Student: A tryptophan sits in a loop at the binding site of this target, a DUF192 domain-containing protein. How does our 66-residue minibinder meet it?

The target sequence is MALLIALMLPLEARALAVRQLEIETKTGPRHFTVEIADTDATRAYGLMQRTELPADRGMLFDFIEPQPVAFWMKDTLIPLDMLFIDKRGLILRIHKQAVPESETPIPSGFPVRAVLEIGGGQSDRQGIAVGDRVRDPIFPAP

The starting binder is DDDKELFQILQQKIFRLEEKRKHHHHHHDNEDDDEELERLQELLRKLMKRNAGDARVFVFPDDDDQ

Predicted starting complex, target first:
């Protein structure tokens, strides 16, 4: 009787990988514990429905190959800063204070390897700027 | 194809206009640029909806062999 209990299994066992990453800023390193979104499904969902995001948490969207991307804030309930990161781990653009639930697109403007989403305002609070370098295994070592 | 090219064009145009707005924080922003930005954003929104529905992020599928 192989009837289909598998089709009803919840997908909560699809917990995202979690890693420590580091951002090298002018005043020292900043550390984040990030969930990794590296599949179509996990990137599509992102941080939807979250009601909070602690100051040292975030989500790293890994696009595998550098490419142009566009985000919006549909179904996203908290403000976010979006850090657009090239294949070297260099932050090329920061979109600050993305507006919850906004359907206004936020394009990268250029190819990116990854986007790091952190709480709205955290890039300013942590002194993170364009030109800073993100350290994570998806980027080459210096 | 047409949507992929449109996506790339909209990417660059919107980014350039957004960067321009960040450097002009006075009340005398160019209204034509603001109207153009809104139009380009609407086009991109429709393109994203058409290709990816309600997903948080859109990329064109990697199809460099075709």
């Amino acid at each position: 009787m192989a009837l289909l209990i598998a089709l009803m299994l919840p997908l909560e066992a699809r917990a995202l990988a979690v890693r420590q990453l580091e951002i090298e800023t002018k005043t020292g390193p900043r550390h984040f514990t990030v969930e990794i979104a590296d599949t179509d499904a996990t990137r599509a969902y992102g941080l939807m429905q979250r009601t909070e995001l602690p100051a040292d948490r975030g989500m790293l969207f890994d696009f595998i190959e550098p490419q142009p991307v566009a985000f919006w804030m549909k179904d996203t309930l908290i403000p976010l800063d979006m850090l657009f990161i090239d294949k070297r781990g260099l932050i090329l653009r920061i979109h600050k204070q993305a507006v919850p639930e906004s359907e206004t697109p936020i394009p990268s403007g250029f190819p990116v390897r990854a986007v790091l989403e952190i709480g709205g305002g955290q890039s300013d609070r942590q002194g993170i700027a364009v030109g800073d370098r993100v350290r994570d295994p998806i980027f080459p070592a210096p | 194809d047409d949507d992929k090219e449109l996506f790339q064009i909209l990417q660059q145009k919107i980014f350039r206009l957004e960067e321009k707005r960040k450097h002009h924080h006075h009340h005398h922003d160019n209204e034509d640029d603001d109207e153009e930005l809104e139009r380009l954003q609407e086009l991109l929104r429709k393109l994203m909806k058409r290709n990816a529905g309600d997903a948080r992020v859109f990329v064109f599928p990697d199809d460099d062999d075709q």

Tutor: The structures here are modelled rather than measured, so read every effect on binding as a prediction. That tryptophan, Trp72, lies against the binder's second helix and hydrogen-bonds through its backbone to the loop that follows. From this binder loop, Arg56 reaches the target's Glu117. The first helix lies along the target's Pro68, Pro107 and Phe110.

Student: Trial 1 mutates the binder with Asp1→Ser and Gln11→Asn. What happens?

Tutor: Predicted affinity increases, and both mutations enter the incumbent, the best design so far, on which each trial builds and against which it is judged. Position 1 has no steady contact either way. In the first helix, the shorter Asn11 keeps hydrogen bonds to the target backbone at Val69 and Gly109 but gives up Ser108 and Pro68. The contacts don't explain the gain.

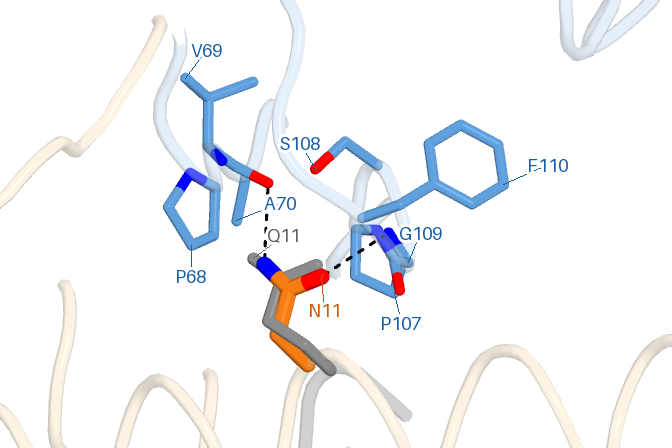
Gln11→Asn is shown with the old side chain gray, the new one orange, and target residues including Val69, Pro107 and Gly109 blue. These views use one predicted model apiece and draw its polar contacts as dashes; the text goes by what most predictions agree on, which may be fewer bonds.

Student: What about Glu18→Tyr with Gly53→Leu in trial 2?

Tutor: The modelled interaction gets weaker. Binder Glu18 forms a salt bridge with the target's Arg93, which tyrosine only grazes. Leu53, in the binder loop, adds a backbone hydrogen bond to target Lys74, but the lost charge pair may matter more.

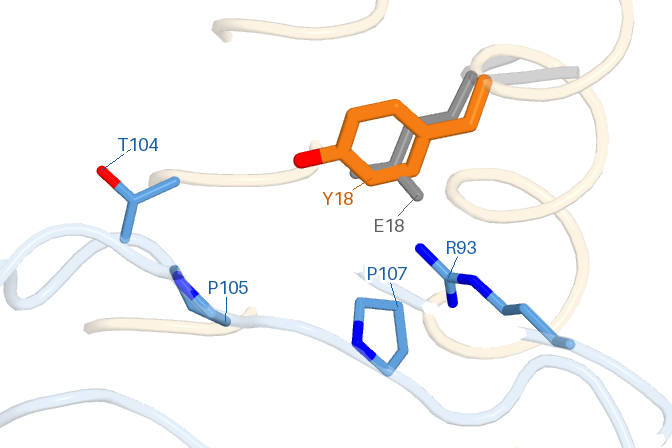
Glu18→Tyr is shown with target Arg93, Pro105 and Pro107.

Student: Trial 3 combines Phe15→Leu, Arg45→Pro and Asp62→Gln.

Tutor: Predicted affinity decreases sharply. The binder's Leu15 keeps the same target neighbours, and its Gln62 gains a hydrogen bond to target Gln67. Proline at 45, however, removes a salt bridge to target Glu103 and lacks the backbone NH that a helix uses. It is the likeliest culprit, though it is not tested alone.

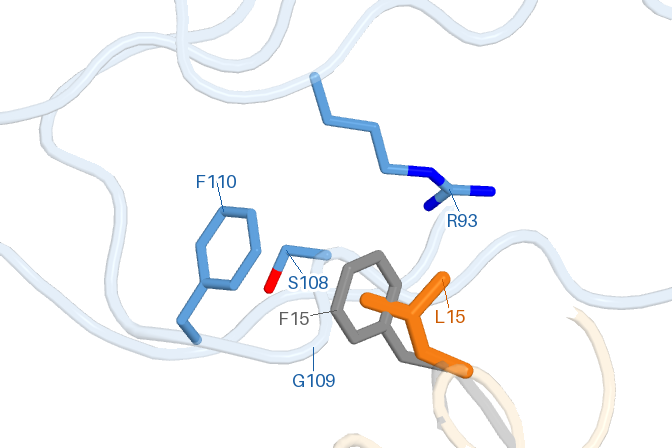
Phe15→Leu is shown with target Arg93, Gly109 and Phe110.

Student: How do Ala55→Leu and Val57→Met fare in trial 4?

Tutor: They weaken the modelled interaction. Both loop positions keep their contacts, and Met57 also reaches target Ala44. Between them, though, Arg56 stops resting against the target's Ala44 and Thr76, so this bulkier pair may disturb its fit.

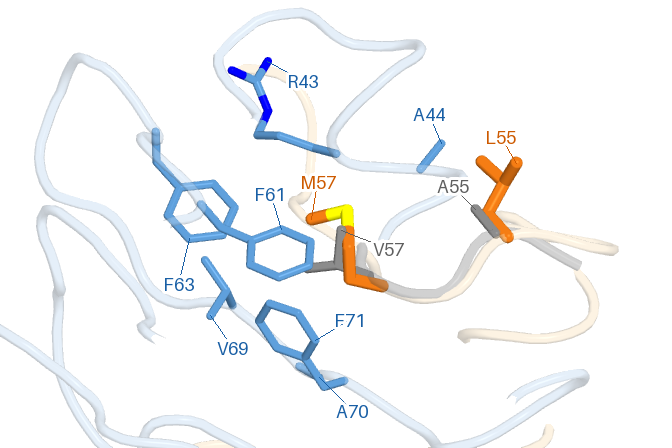
Val57→Met and Ala55→Leu appear with target Arg43, Ala44, Phe63 and Phe71.

Student: And trial 5, with Arg45→Leu and Asp54→Ser?

Tutor: Predicted affinity decreases. Leucine still lies against the target's Trp72, Glu103 and Pro105, and serine against its Lys74, but neutral side chains cannot keep the salt bridges to Glu103 and Lys74. Binder Lys49 pairs with Glu103 instead, apparently without making up the loss.

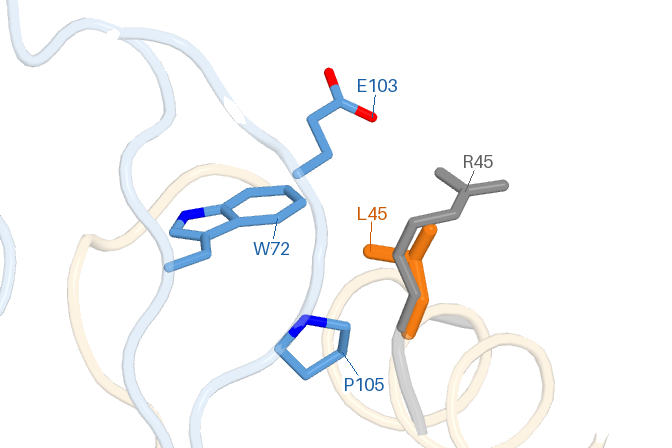
Arg45→Leu is drawn with target Trp72, Glu103 and Pro105.

Student: Trial 6 pairs Arg45→Lys with Lys49→Gln.

Tutor: Predicted affinity is about unchanged, so the incumbent stays. Binder Lys45 keeps only the contact with target Pro105. At 49, glutamine removes a positive charge near the target's Lys74 and settles against its Trp72. Relief of that repulsion may offset the lost contacts.

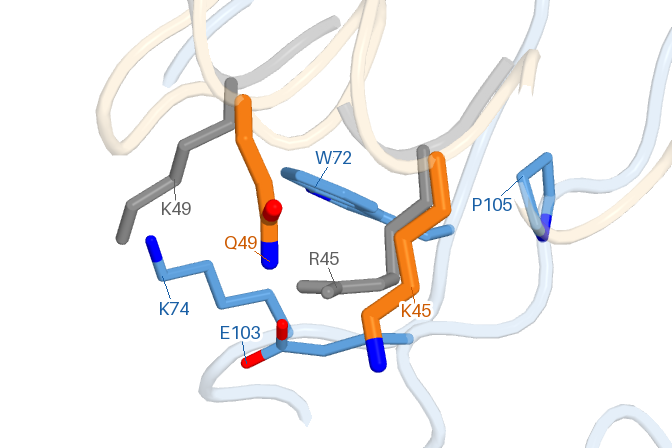
Arg45→Lys and Lys49→Gln appear with target Trp72, Lys74, Glu103 and Pro105.

Student: What comes of Ala55→Ser, Arg56→Tyr and Val57→Arg in trial 7?

Tutor: The modelled interaction gets much weaker. Binder Arg56 hydrogen-bonds to the target's Thr76 and to its backbone at Ala44 and Trp72, besides pairing with Glu117. Tyrosine keeps none of these bonds, and Ser55 loses its backbone bond to Trp72 too. The new Arg57 picks up Glu117, which suggests that this charge pair cannot substitute for a well-seated loop.

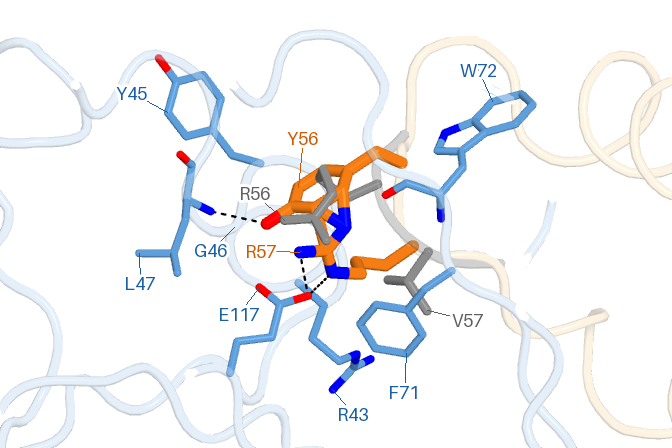
Arg56→Tyr and Val57→Arg appear with target Tyr45, Phe71, Trp72 and Glu117.

Student: Trial 8 brings Asp54→Val and Arg56→Met.

Tutor: Here predicted affinity decreases. Methionine preserves the backbone pairing with the target's Ala44 and Trp72, but offers no charge to its Glu117 and no hydrogen bond to its Thr76. Valine gives up the salt bridge to target Lys74. Either set of polar losses could be responsible.

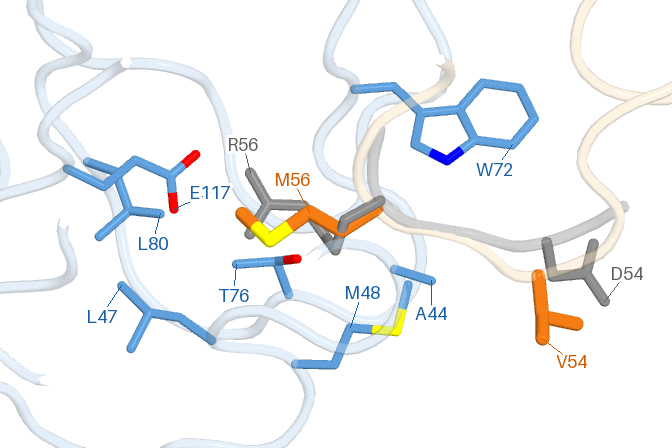
Arg56→Met and Asp54→Val are shown with target Ala44, Trp72, Thr76 and Glu117.

Student: What do Phe15→Lys, Val57→Phe and Phe58→Leu do in trial 9?

Tutor: The modelled interaction holds roughly steady, and none is kept. Lysine loses target Arg93 while staying against Gly109 and Phe110. Binder Phe57 meets the same target residues as valine: Arg43, Phe63 and Phe71. Position 58 bonds to target Ala70 through its backbone, which leucine also does.

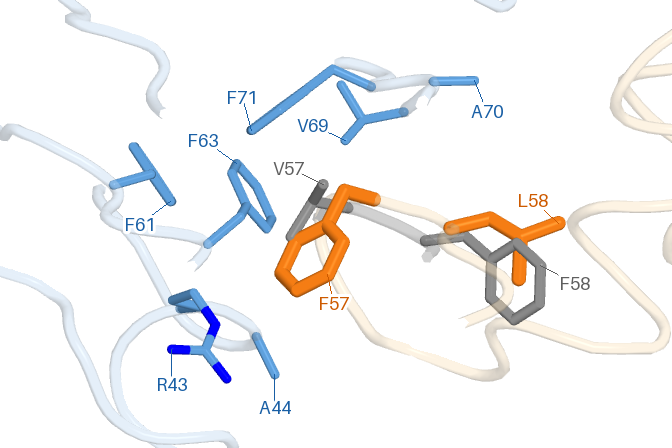
Val57→Phe and Phe58→Leu appear with target Arg43, Phe63, Ala70 and Phe71.

Student: Trial 10 is Gln41→Tyr plus Arg45→Met.

Tutor: That pair decreases predicted affinity. In the second helix, Gln41 rests against target Thr104, whereas tyrosine only skims the surface. Methionine keeps the target's Pro105 but loses its Trp72 and Glu103, so this helix probably sits less snugly.

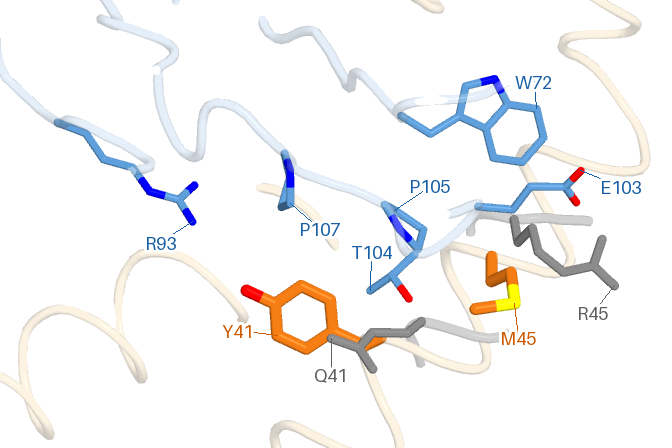
Arg45→Met and Gln41→Tyr are drawn with target Trp72, Glu103, Thr104 and Pro105.

Student: How about Val57→Phe with Phe58→Tyr in trial 11?

Tutor: The modelled interaction weakens. Binder Phe57 adds a contact with target Ala44, and Tyr58 keeps the backbone bond to target Ala70, so their contacts offer no clear reason. Phe57 also appears in the neutral trial 9, so its companions seem to matter.

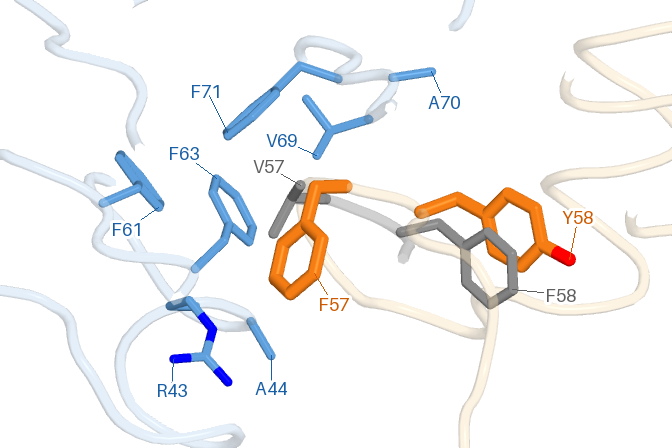
Val57→Phe and Phe58→Tyr appear with target Ala44, Phe63, Ala70 and Phe71.

Student: Trial 12 has Asp54→Ile and Val59→Asp.

Tutor: Predicted affinity goes down. Isoleucine forfeits the salt bridge to target Lys74. Binder Val59 nestles against the target's Phe63, Gln67 and Val69; aspartate loses Val69 and brings a negative charge near target Asp40. Both mutations plausibly cost something.

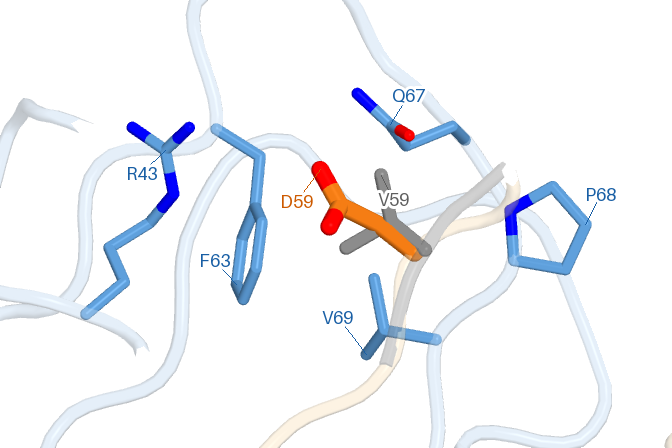
Val59→Asp is shown with target Phe63, Gln67 and Val69.

Student: And Leu44→Val, Arg45→Asn and Arg56→Thr in trial 13?

Tutor: A large decrease in predicted affinity follows. Valine still touches target Pro105. Asparagine swaps the salt bridge with target Glu103 for a hydrogen bond to its backbone. Threonine keeps the loop's backbone pairing but no longer reaches the target's Thr76 or Glu117. Losing both long, charged arginines is a likely cause.

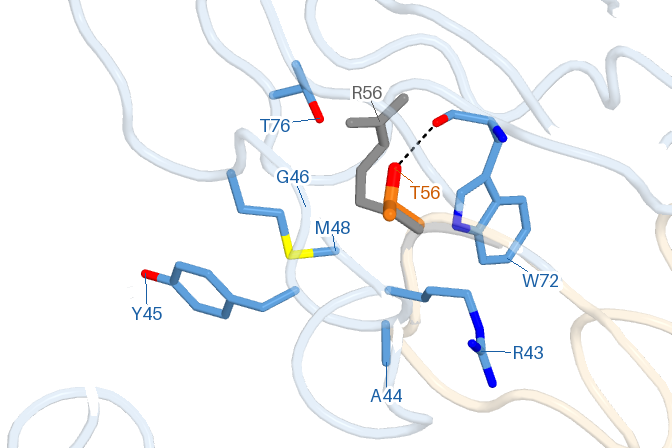
Arg56→Thr is drawn with target Ala44, Met48, Trp72 and Thr76.

Student: Trial 14 combines Asn11→Arg, Arg45→Gln and Phe58→Met.

Tutor: The modelled interaction is weaker. Binder Arg11 touches the target's Pro68 but loses its Pro107 and the hydrogen bond to its Val69. Nearby, binder Ile14 and Phe15 also lose contacts, hinting that arginine shifts the first helix. Glutamine at 45 cannot form the salt bridge to target Glu103, while methionine keeps the backbone bond at 58.

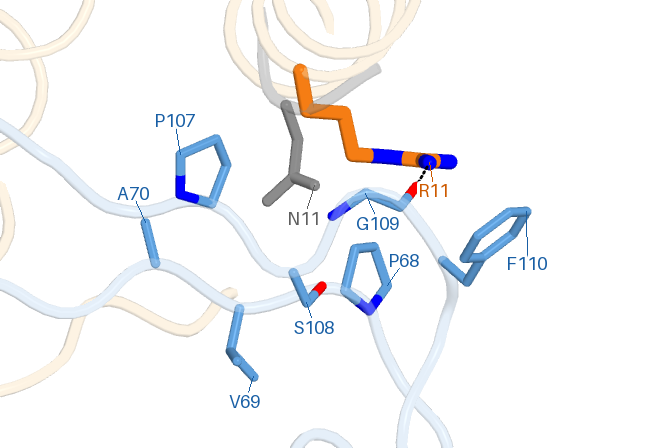
Asn11→Arg is shown with target Pro68, Val69, Pro107 and Gly109.

Student: What happens with Leu44→Thr and Met48→Phe in trial 15?

Tutor: Predicted affinity decreases steeply. Threonine still meets target Pro105, and phenylalanine, like methionine, lies against the target's Ala70, Phe71, Trp72 and Pro105. The salt bridge to target Glu103 passes from binder Arg45 to Lys49. These contacts hardly explain the drop, although a polar, β-branched threonine may suit this helical position poorly.

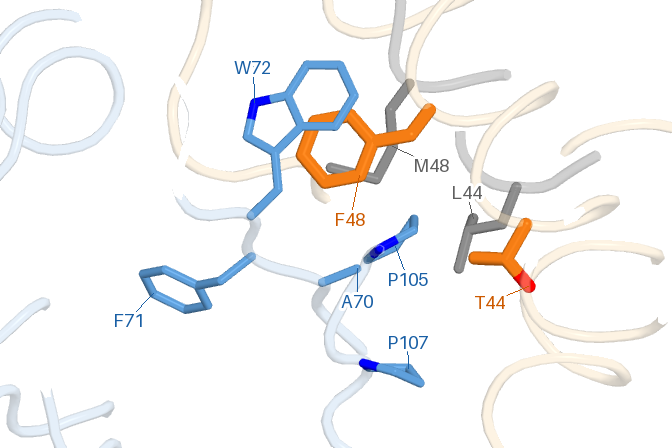
Met48→Phe and Leu44→Thr appear with target Ala70, Phe71, Trp72 and Pro105.

Student: What about Phe15→Tyr, Met48→Phe and Phe58→Leu in trial 16?

Tutor: The modelled interaction gets stronger, and all three join the incumbent. Each keeps its predecessor's contacts, with Tyr15 against the target's Arg93, Gly109 and Phe110. Binder Lys49 leaves the like charge of target Lys74 and pairs with Glu103, but that also happens in losing trials. No single mutation can take the credit. Since Phe48 is tolerated here, suspicion in trial 15 falls on Thr44 or on that combination.

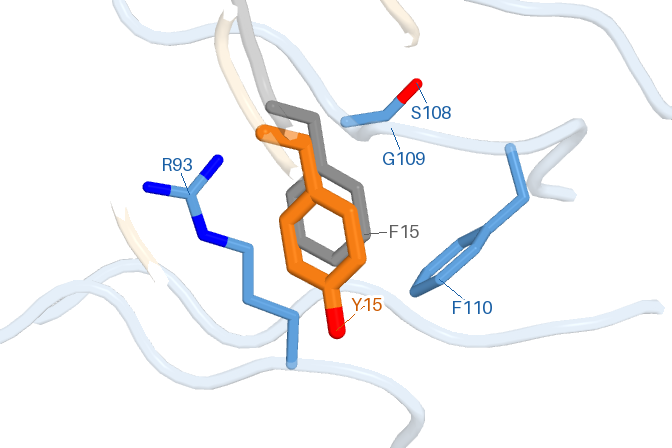
Phe15→Tyr is shown with target Arg93, Gly109 and Phe110.

Student: Which design is best overall?

Tutor: The one from trial 16, with higher predicted affinity than the start and a confidently modelled interface. It carries Asp1→Ser, Gln11→Asn, Phe15→Tyr, Met48→Phe and Phe58→Leu.

Its sequence is SDDKELFQILNQKIYRLEEKRKHHHHHHDNEDDDEELERLQELLRKLFKRNAGDARVLVFPDDDDQ

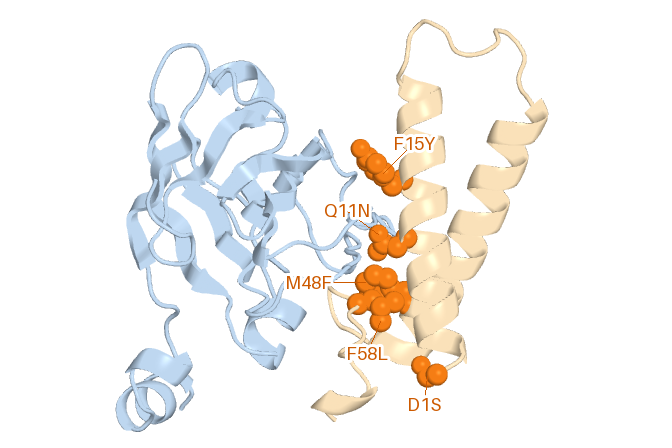
The whole final complex shows the target in pale blue and the binder in pale orange, with side chains that differ from the start as orange spheres.

Student: So what does this target want from a binder?

Tutor: Every trial changes several residues, so these preferences are inferences. The predictions favor a binder loop whose backbone pairs with the target's Ala44, Ala70 and Trp72. Within it, they favor Arg56 reaching target Thr76 and Glu117, Asp54 facing target Lys74, a small residue at 55, and valines at 57 and 59 against target Phe63. Position 58 works through its backbone and accepts leucine.

On the first helix, they favor Phe7 and Ile14 against the target's prolines, asparagine at 11, an aromatic ring at 15, and Glu18 opposite target Arg93. On the second, they favor Leu44, a large hydrophobic residue at 48 against target Trp72, and a positive charge at 45, although in the final model it is Lys49 that bridges to target Glu103.

The predictions disfavor proline in the second helix, small β-branched residues at 44, a negative charge at 59, and neutral replacements at 18, 45, 54 or 56.